# Mutating a minibinder against a VOC family protein

An arginine set between two prolines on a loop was the most distinctive residue of this site, with a helix and a strand close by. The target was a VOC family protein from Terrabacteria group bacterium ANGP1, and the binder was an 84-residue minibinder. All structures and outcomes here came from a predictive model, so real binding may differ.

Target sequence, possibly one domain of the protein: MPSGAASLAFPEIPGIVRIHHVGIVVRDAEAAAETYRRALGVEPMAFEDYRGTAKVAFLRAGDTLLELIEPLTDDGPWAAALRERGEGAHHFALEVVDLRAAVTALGAAGLGFLDPRPSRGTGNTLSVFLDPSGTGGTLIELVQQIQVQATS

Starting binder: MTLKELSKKSTKLVLKYLREIKKENPELLKMDPNDDKVFDIVYGKVMKEIIEEDPEFAKSKEVQLYVMTTVAFIMHQNIDKVLQ

Predicted starting complex, target first:
């Protein structure tokens, strides 16, 4: 009877597509990107200024991104993470097809959010962060890729 | 009220109140959609109508999250296109 592990039930997040990115806080995005290129052979795809608060390097690792996040201000979560823990992994993001459905379903299942209101992220996304108290201390972001707004 | 009815009603109400803002104070709609001001106005007004119609339904966290995410989602669309 092949039903054991395959029949395990746990809450599902509707429409998880993939791990979208891993956010990594760094002191210098360009220097860190060069280190990753040399060590792992991963080329930076692009750099983005996130609202003047962070410089973000995007590195492709298969179908997932590494986001190297350099704080540009002394306040906010990136700067706090750098002060408290130094450089390193900060969060990972799960791409979902329908962020509204995911937030609604997870909230109904009892998971908390740092702010359940979706906000615009880097790379033309909408996202929310789960409250890490409900996920064993791991900071998890849910993202929906906004479709390309062609400007031709 | 059902979730299907909520879906239709919340969309209509969000558009209604965004149109009111466009008439009365259109510069608010040019602000960053992440800004709390327009969101708080629209969310508050939509939830007020749902509470008045079905207060027990409106107490549900599921309903509140659905309305909240609907407001944010519509605000991140192309507002000029959505309101035309």
């Amino acid at each position: 009877m092949p039903s054991g592990a395959a029949s395990l039930a746990f809450p599902e997040i509707p429409g998880i597509v993939r791990i979208h990115h891993v956010g990594i806080v760094v002191r210098d995005a360009e220097a860190a990107a060069e280190t990753y290129r040399r060590a792992l052979g991963v080329e930076p795809m692009a750099f983005e200024d996130y609202r003047g608060t962070a410089k973000v390097a995007f590195l492709r690792a298969g179908d997932t991104l590494l986001e190297l996040i350099e704080p540009l201000t002394d306040d906010g979560p990136w700067a706090a993470a750098l002060r408290e823990r130094g450089e390193g992994a900060h969060h990972f993001a799960l791409e979902v097809v329908d962020l509204r459905a995911a937030v609604t379903a997870l909230g109904a299942a009892g998971l908390g959010f740092l702010d359940p209101r979706p906000s615009r992220g880097t790379g033309n996304t909408l996202s929310v962060f789960l409250d890490p108290s409900g996920t064993g201390g791991t900071l998890i972001e849910l993202v929906q890729q906004i479709q390309v707004q062609a400007t031709s | 009220m059902t979730l299907k009815e909520l879906s239709k009603k919340s969309t209509k109400l969000v558009l209604k109140y965004l149109r009111e803002i466009k008439k009365e104070n259109p510069e608010l709609l040019k602000m960053d959609p992440n800004d709390d001001k327009v969101f708080d106005i629209v969310y508050g007004k939509v939830m007020k109508e749902i509470i008045e119609e079905d207060p027990e339904f409106a107490k549900s966290k599921e309903v509140q999250l659905y309305v909240m995410t609907t407001v944010a989602f519509i605000m991140h669309q192309n507002i000029d296109k959505v309101l035309q």

Each candidate was made from the best design so far and compared with it. Mutations were carried forward only where stated.

## D32L, E62G and L65F

Combining D32L, E62G and L65F ranked lower than the start. The binder's Asp32 had grazed target Arg51, while its helical Glu62 lay against target Thr104 and Ala108, and its Leu65 against Gly107 and Pro116. The candidate could not be placed reliably. Glycine may have loosened the helix, or phenylalanine crowded the interface, but neither was tested alone.

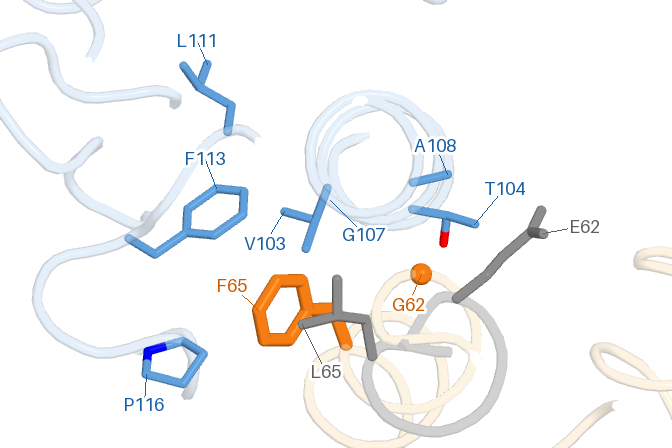
L65F and E62G, with old side chains gray and new ones orange, near target Thr104, Gly107, Ala108 and Pro116 in blue. Dashes in these pictures mark polar contacts in a single prediction; the description keeps to bonds found in a majority of the models.

## H76F

H76F left the ranking about where it was. The binder's helical His76 had rested on target Arg120 and Leu126. Phenylalanine kept both, reached target Ser119 and made a backbone hydrogen bond to Arg120, while binder Asn34 lost Ser119. The two rings apparently served about equally well.

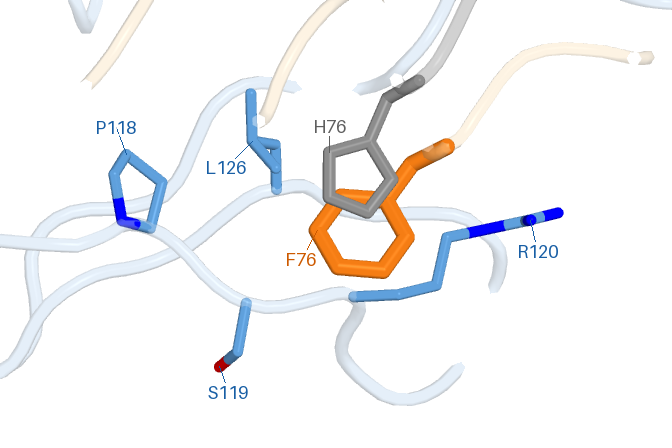
H76F beside target Ser119, Arg120 and Leu126.

## F39M, T69P and A72I

The candidate with F39M, T69P and A72I came out behind in the prediction, with no dependable binding position. Binder Phe39 had touched target Arg117, binder Thr69 had met Arg100, Val103 and Pro118, and binder Ala72 had also met Pro118. Proline interrupts a helix's hydrogen bonds, making T69P a plausible but unproven cause.

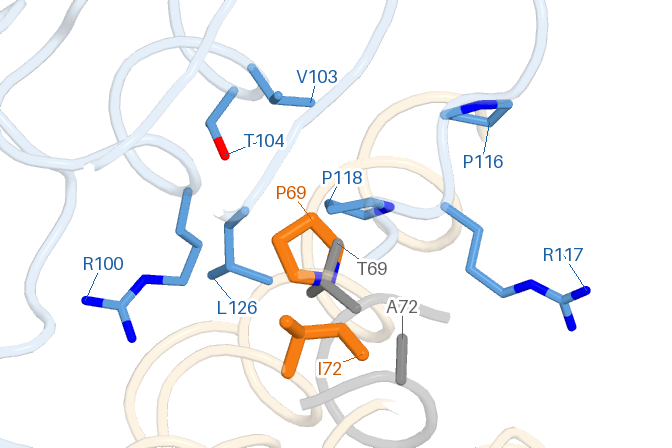
T69P and A72I near target Arg100, Val103 and Pro118.

## L65E

By the model, L65E made the design less likely to bind. The binder's Leu65 had covered target Gly107 and Pro116, and with glutamate the complex became uncertain. Neither target residue offers a compensating charge, so a carboxylate was probably costly to bury there.

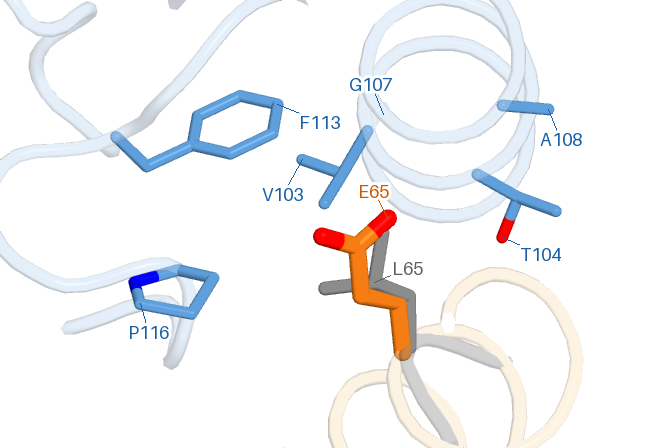
L65E overlaid on the earlier pose, near target Gly107, Phe113 and Pro116.

## E27N

E27N made no appreciable difference to the prediction. Neither glutamate nor asparagine at this spot in the binder's second helix held a consistent contact with the target, which probably explains why removing the charge mattered little.

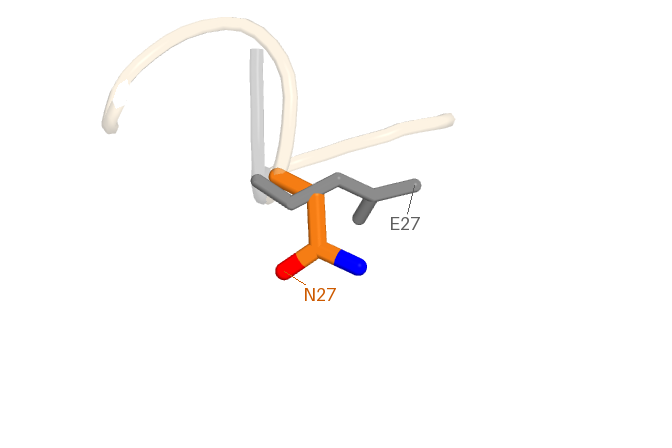
E27N, with the old binder overlaid on the new pose and no target residue close enough to draw.

## H76L

With H76L, the candidate ranked about level with the start. Leucine kept histidine's contacts with target Arg120 and Leu126 and added a backbone hydrogen bond to Arg120. Binder position 76 therefore seemed to need neither a ring nor a polar side chain.

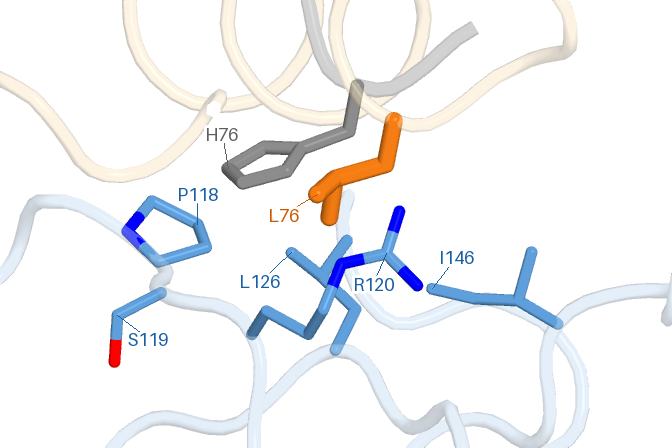
H76L beside target Arg120, Leu126 and Ile146.

## F39L and E62Q

Together, F39L and E62Q were expected to leave affinity about unchanged. Binder Leu39 still met target Arg117. Binder Gln62 kept target Thr104 and Ala108, adding Phe10 and a hydrogen bond to the Ala9 backbone.

Elsewhere, binder Asp40 gained a salt bridge to target Arg117, but binder Asp36 approached the like-charged target Asp115, and binder Leu65, Tyr66 and Met68 each lost some packing. The gains and losses may have cancelled.

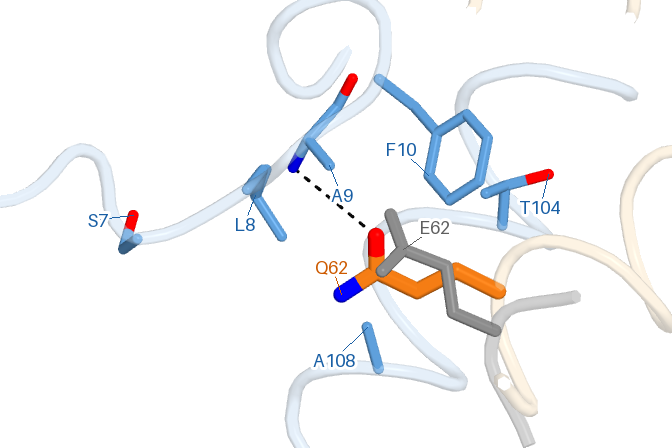
E62Q near target Ala9, Phe10, Thr104 and Ala108.

## T69V

T69V came out roughly even in the prediction. Valine resembles threonine in shape, with a methyl replacing the hydroxyl, and it sat against the same target residues: Arg100, Val103 and Pro118.

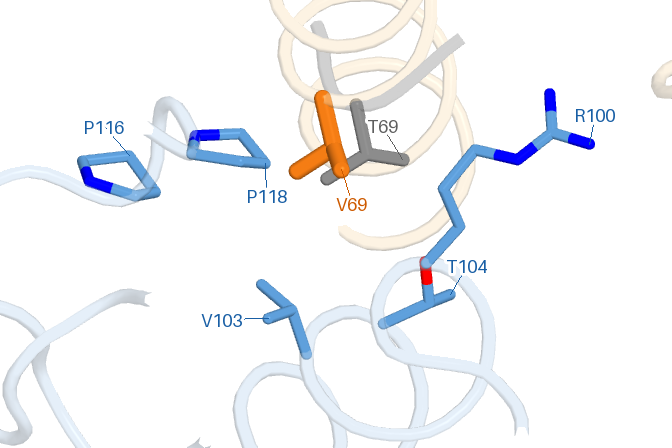
T69V among target Arg100, Val103 and Pro118.

## D36H

D36H was expected to enhance affinity and became the best design so far. In a binder loop, Asp36 had formed a salt bridge with target Arg117. Histidine instead lay against that arginine and hydrogen-bonded to the target backbone at Arg117 and Pro118.

Binder Asp40 took over the salt bridge, though binder Met68 lost touch with Arg117. The likely benefit was gaining backbone hydrogen bonds while the arginine's charge stayed paired.

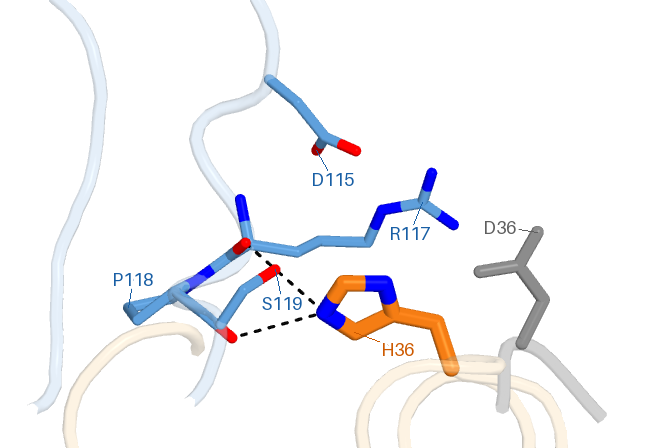
D36H beside target Asp115, Arg117 and Pro118.

## T69V with His36 present

Repeated on the D36H design, T69V ranked far lower. Binder Thr69 had still contacted target Arg100, Val103 and Pro118, but the valine version could not be docked with confidence. Those contacts do not explain why a previously neutral swap now cost so much. A result on one background may not transfer to another.

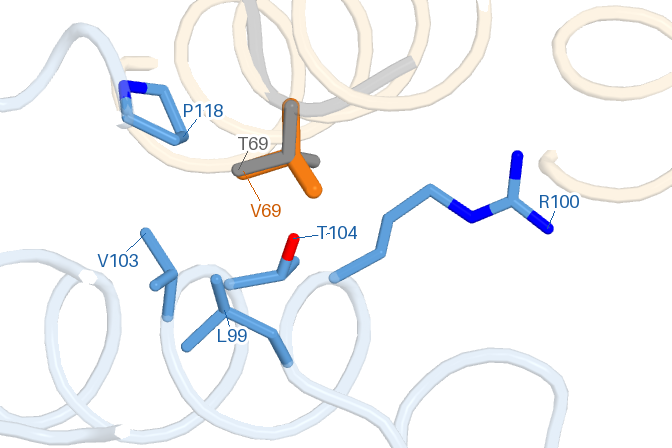
T69V overlaid on the earlier pose, near target Leu99, Arg100, Val103 and Pro118.

## E62D

Shortening a side chain through E62D was expected to reduce affinity. The binder's Glu62 had reached target Thr104 and Ala108, whereas aspartate reached only Ala108, and binder Leu65 also lost target Gly107. Since the charge was unchanged, reach along the target helix appeared to matter.

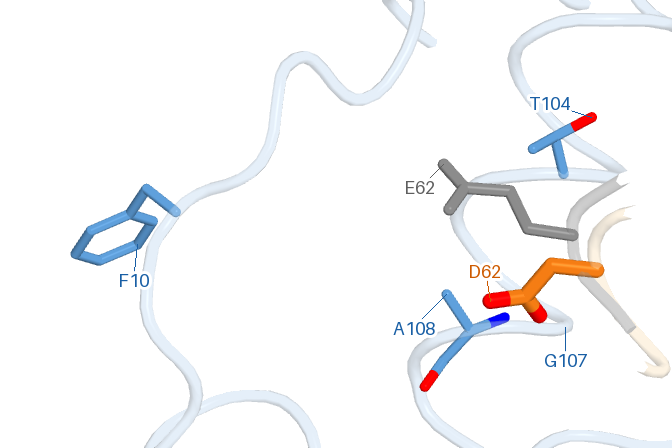
E62D near target Thr104, Gly107 and Ala108.

## D40E

D40E fell far behind in the prediction. Asp40, in the binder's third helix, had supplied the salt bridge to target Arg117, and with glutamate no trustworthy complex emerged. The extra methylene may have put the same charge in an unsuitable place.

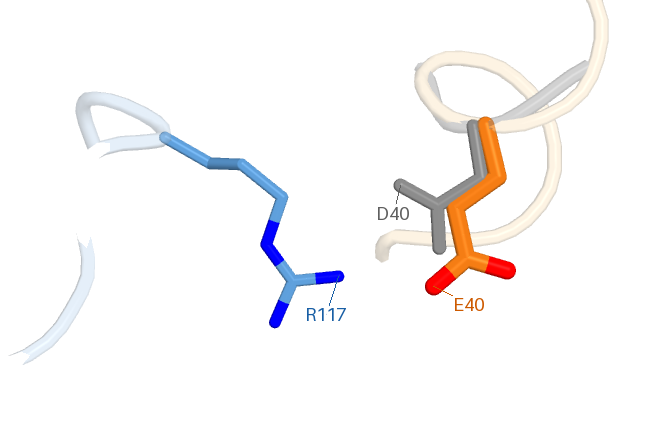
D40E overlaid on the earlier pose, beside target Arg117.

## F73L and Q77E

The pair F73L and Q77E made the design far more likely to bind, by the model, and both were kept. Binder Phe73 had only brushed target Leu126 and Gln144, while leucine settled against Leu126. Binder Gln77 had hydrogen-bonded to target Gln149, which glutamate merely skimmed.

Binder Ala72 also gained target Leu126, binder Phe39 gained Pro118, and binder Asn34 formed a hydrogen bond to target Tyr50. Removing the bulky ring may have let the surfaces fit more closely, although neither mutation was isolated.

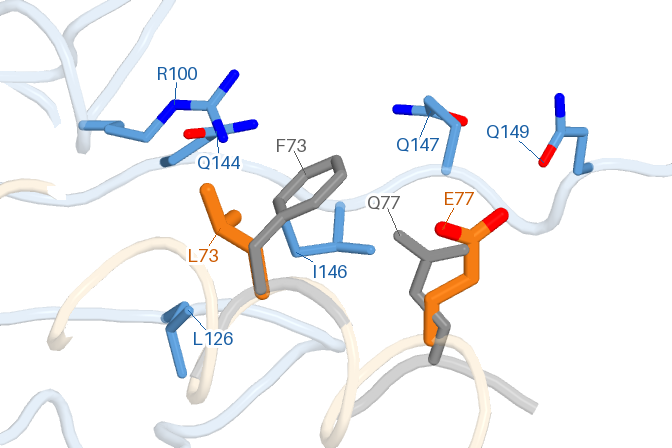
F73L and Q77E near target Leu126, Gln144 and Gln149.

## P33D

P33D ranked below the best design so far. The binder's Pro33 had made no lasting target contact. Aspartate just reached target Arg120, without a salt bridge, and neighbouring binder Asn34 lost its packing against target Ser119. Proline's rigidity may have been helping to shape this loop.

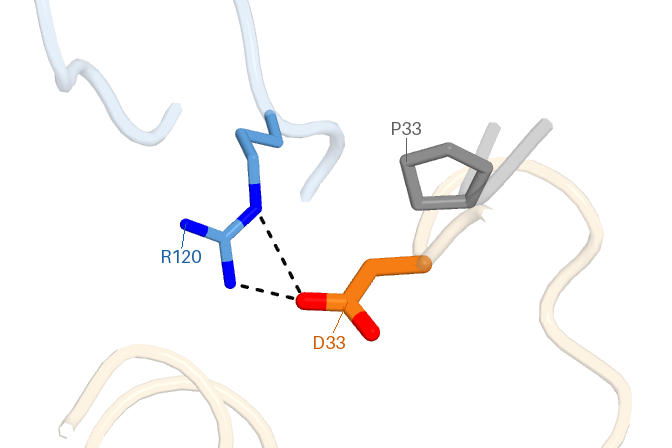
P33D beside target Arg120.

## T69V, L73I and H76A

The combination of T69V, L73I and H76A came out ahead in the prediction and was carried forward. Binder Val69 retained target Arg100, Val103 and Pro118 and added Leu99, while binder Ile73 stayed on Leu126. Binder Ala76 gave up histidine's hydrogen bonds to target Arg120 and Asn124 but still lay against Arg120, Leu126 and Ile146.

A more compact, nonpolar helix face may have fitted better. Valine alone had been neutral once and strongly unfavorable once, so the credit belonged to the combination in this background.

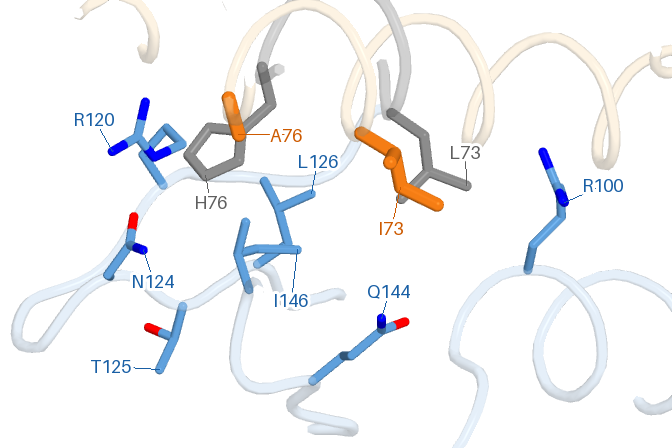
H76A and L73I near target Arg120, Asn124, Leu126 and Ile146.

## K61A, E62Q and E77F

K61A, E62Q and E77F together left the design far less likely to bind, by the model, and its position unresolved. Binder Glu62 had contacted target Phe10, Thr104 and Ala108. Binder Lys61 had lightly touched target Gly107 and Leu111, as binder Glu77 had Ile146 and Gln147. E62Q had been tolerated earlier alongside F39L, and these contacts did not single out a cause.

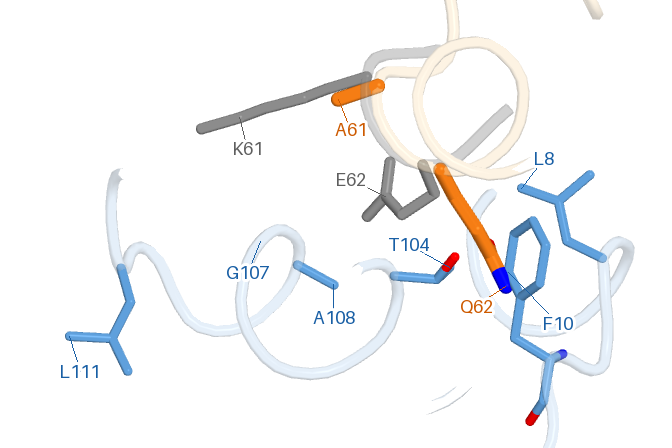
E62Q and K61A overlaid on the earlier pose, near target Phe10, Thr104, Ala108 and Leu111.

## H36W, E77H and K81E

Reduced affinity was expected from H36W, E77H and K81E. Binder Trp36 spread across target Arg117, Pro118 and Ser119 but lacked histidine's hydrogen bonds to the backbone, and binder Asp32 lost its packing against target Arg51. Binder His77 remained marginal, and binder Glu81 gained only a glancing contact with target Gln149. Broader packing at position 36 may have been a poor trade for those hydrogen bonds.

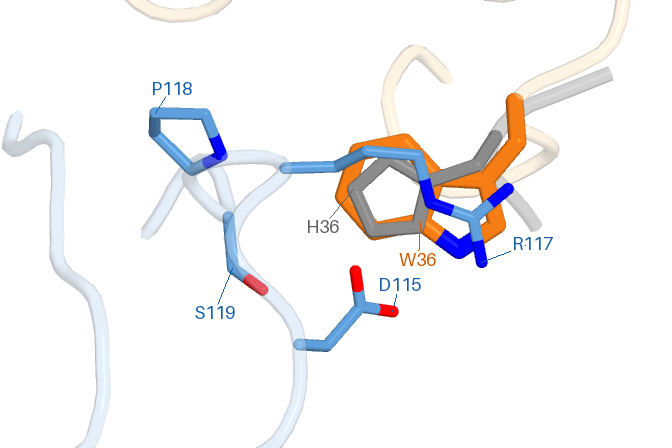
H36W beside target Arg117, Pro118 and Ser119.

## T70R and A72E

The candidate carrying T70R and A72E ranked far lower. Binder Thr70 had hydrogen-bonded to target Arg100, whereas arginine set another positive charge against it. Binder Glu72 kept alanine's partners, target Pro118 and Leu126, but brought a charge onto their nonpolar surfaces. Nearby packing shifted both ways. Repulsion and charge burial were both plausible causes.

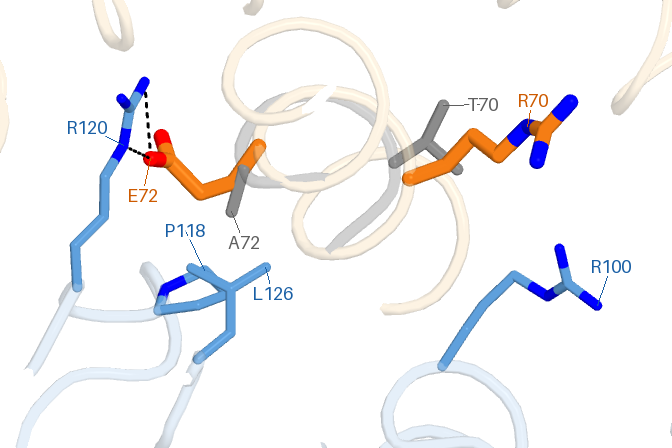
A72E and T70R near target Arg100, Pro118 and Leu126.

## The resulting design and what the target wants

The best design overall carried D36H, T69V, F73I (by way of leucine), H76A and Q77E. It ranked far higher than the start, with a confidently predicted interface.

Final binder: MTLKELSKKSTKLVLKYLREIKKENPELLKMDPNDHKVFDIVYGKVMKEIIEEDPEFAKSKEVQLYVMVTVAIIMAENIDKVLQ

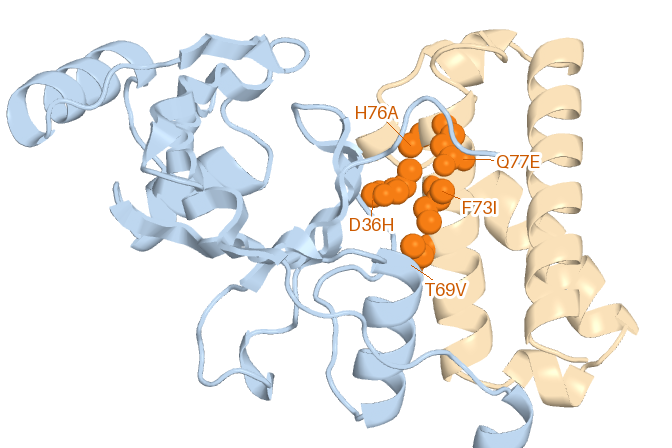
The whole complex, with the target pale blue, the binder pale orange and side chains that differ from the start as orange spheres.

Around target Arg117 and Pro118, the predictions favored histidine at binder position 36 for hydrogen bonds to the backbone, aspartate at 40 for the salt bridge, and a nonpolar side chain at 39. Nearby, binder Asp32 and Asn34 made polar contacts in the region of target Tyr50, Arg51 and Arg120, and proline was preferred to aspartate between them.

Along the binder's main contact helix, the predictions favored glutamate's reach at 62, leucine at 65, and threonine at 70 facing target Arg100. Compact nonpolar side chains at 69, 72, 73 and 76 covered the surface from target Val103 across Pro118 to Leu126, although valine at 69 came out ahead only in combination.

The predictions argued against a negative charge at binder position 65 and against changing the length of the acids at 40 and 62. Less directly, from combined mutations, they suggested avoiding tryptophan at 36, a charge at 72, a positive residue facing target Arg100, and proline or glycine within the contact helix.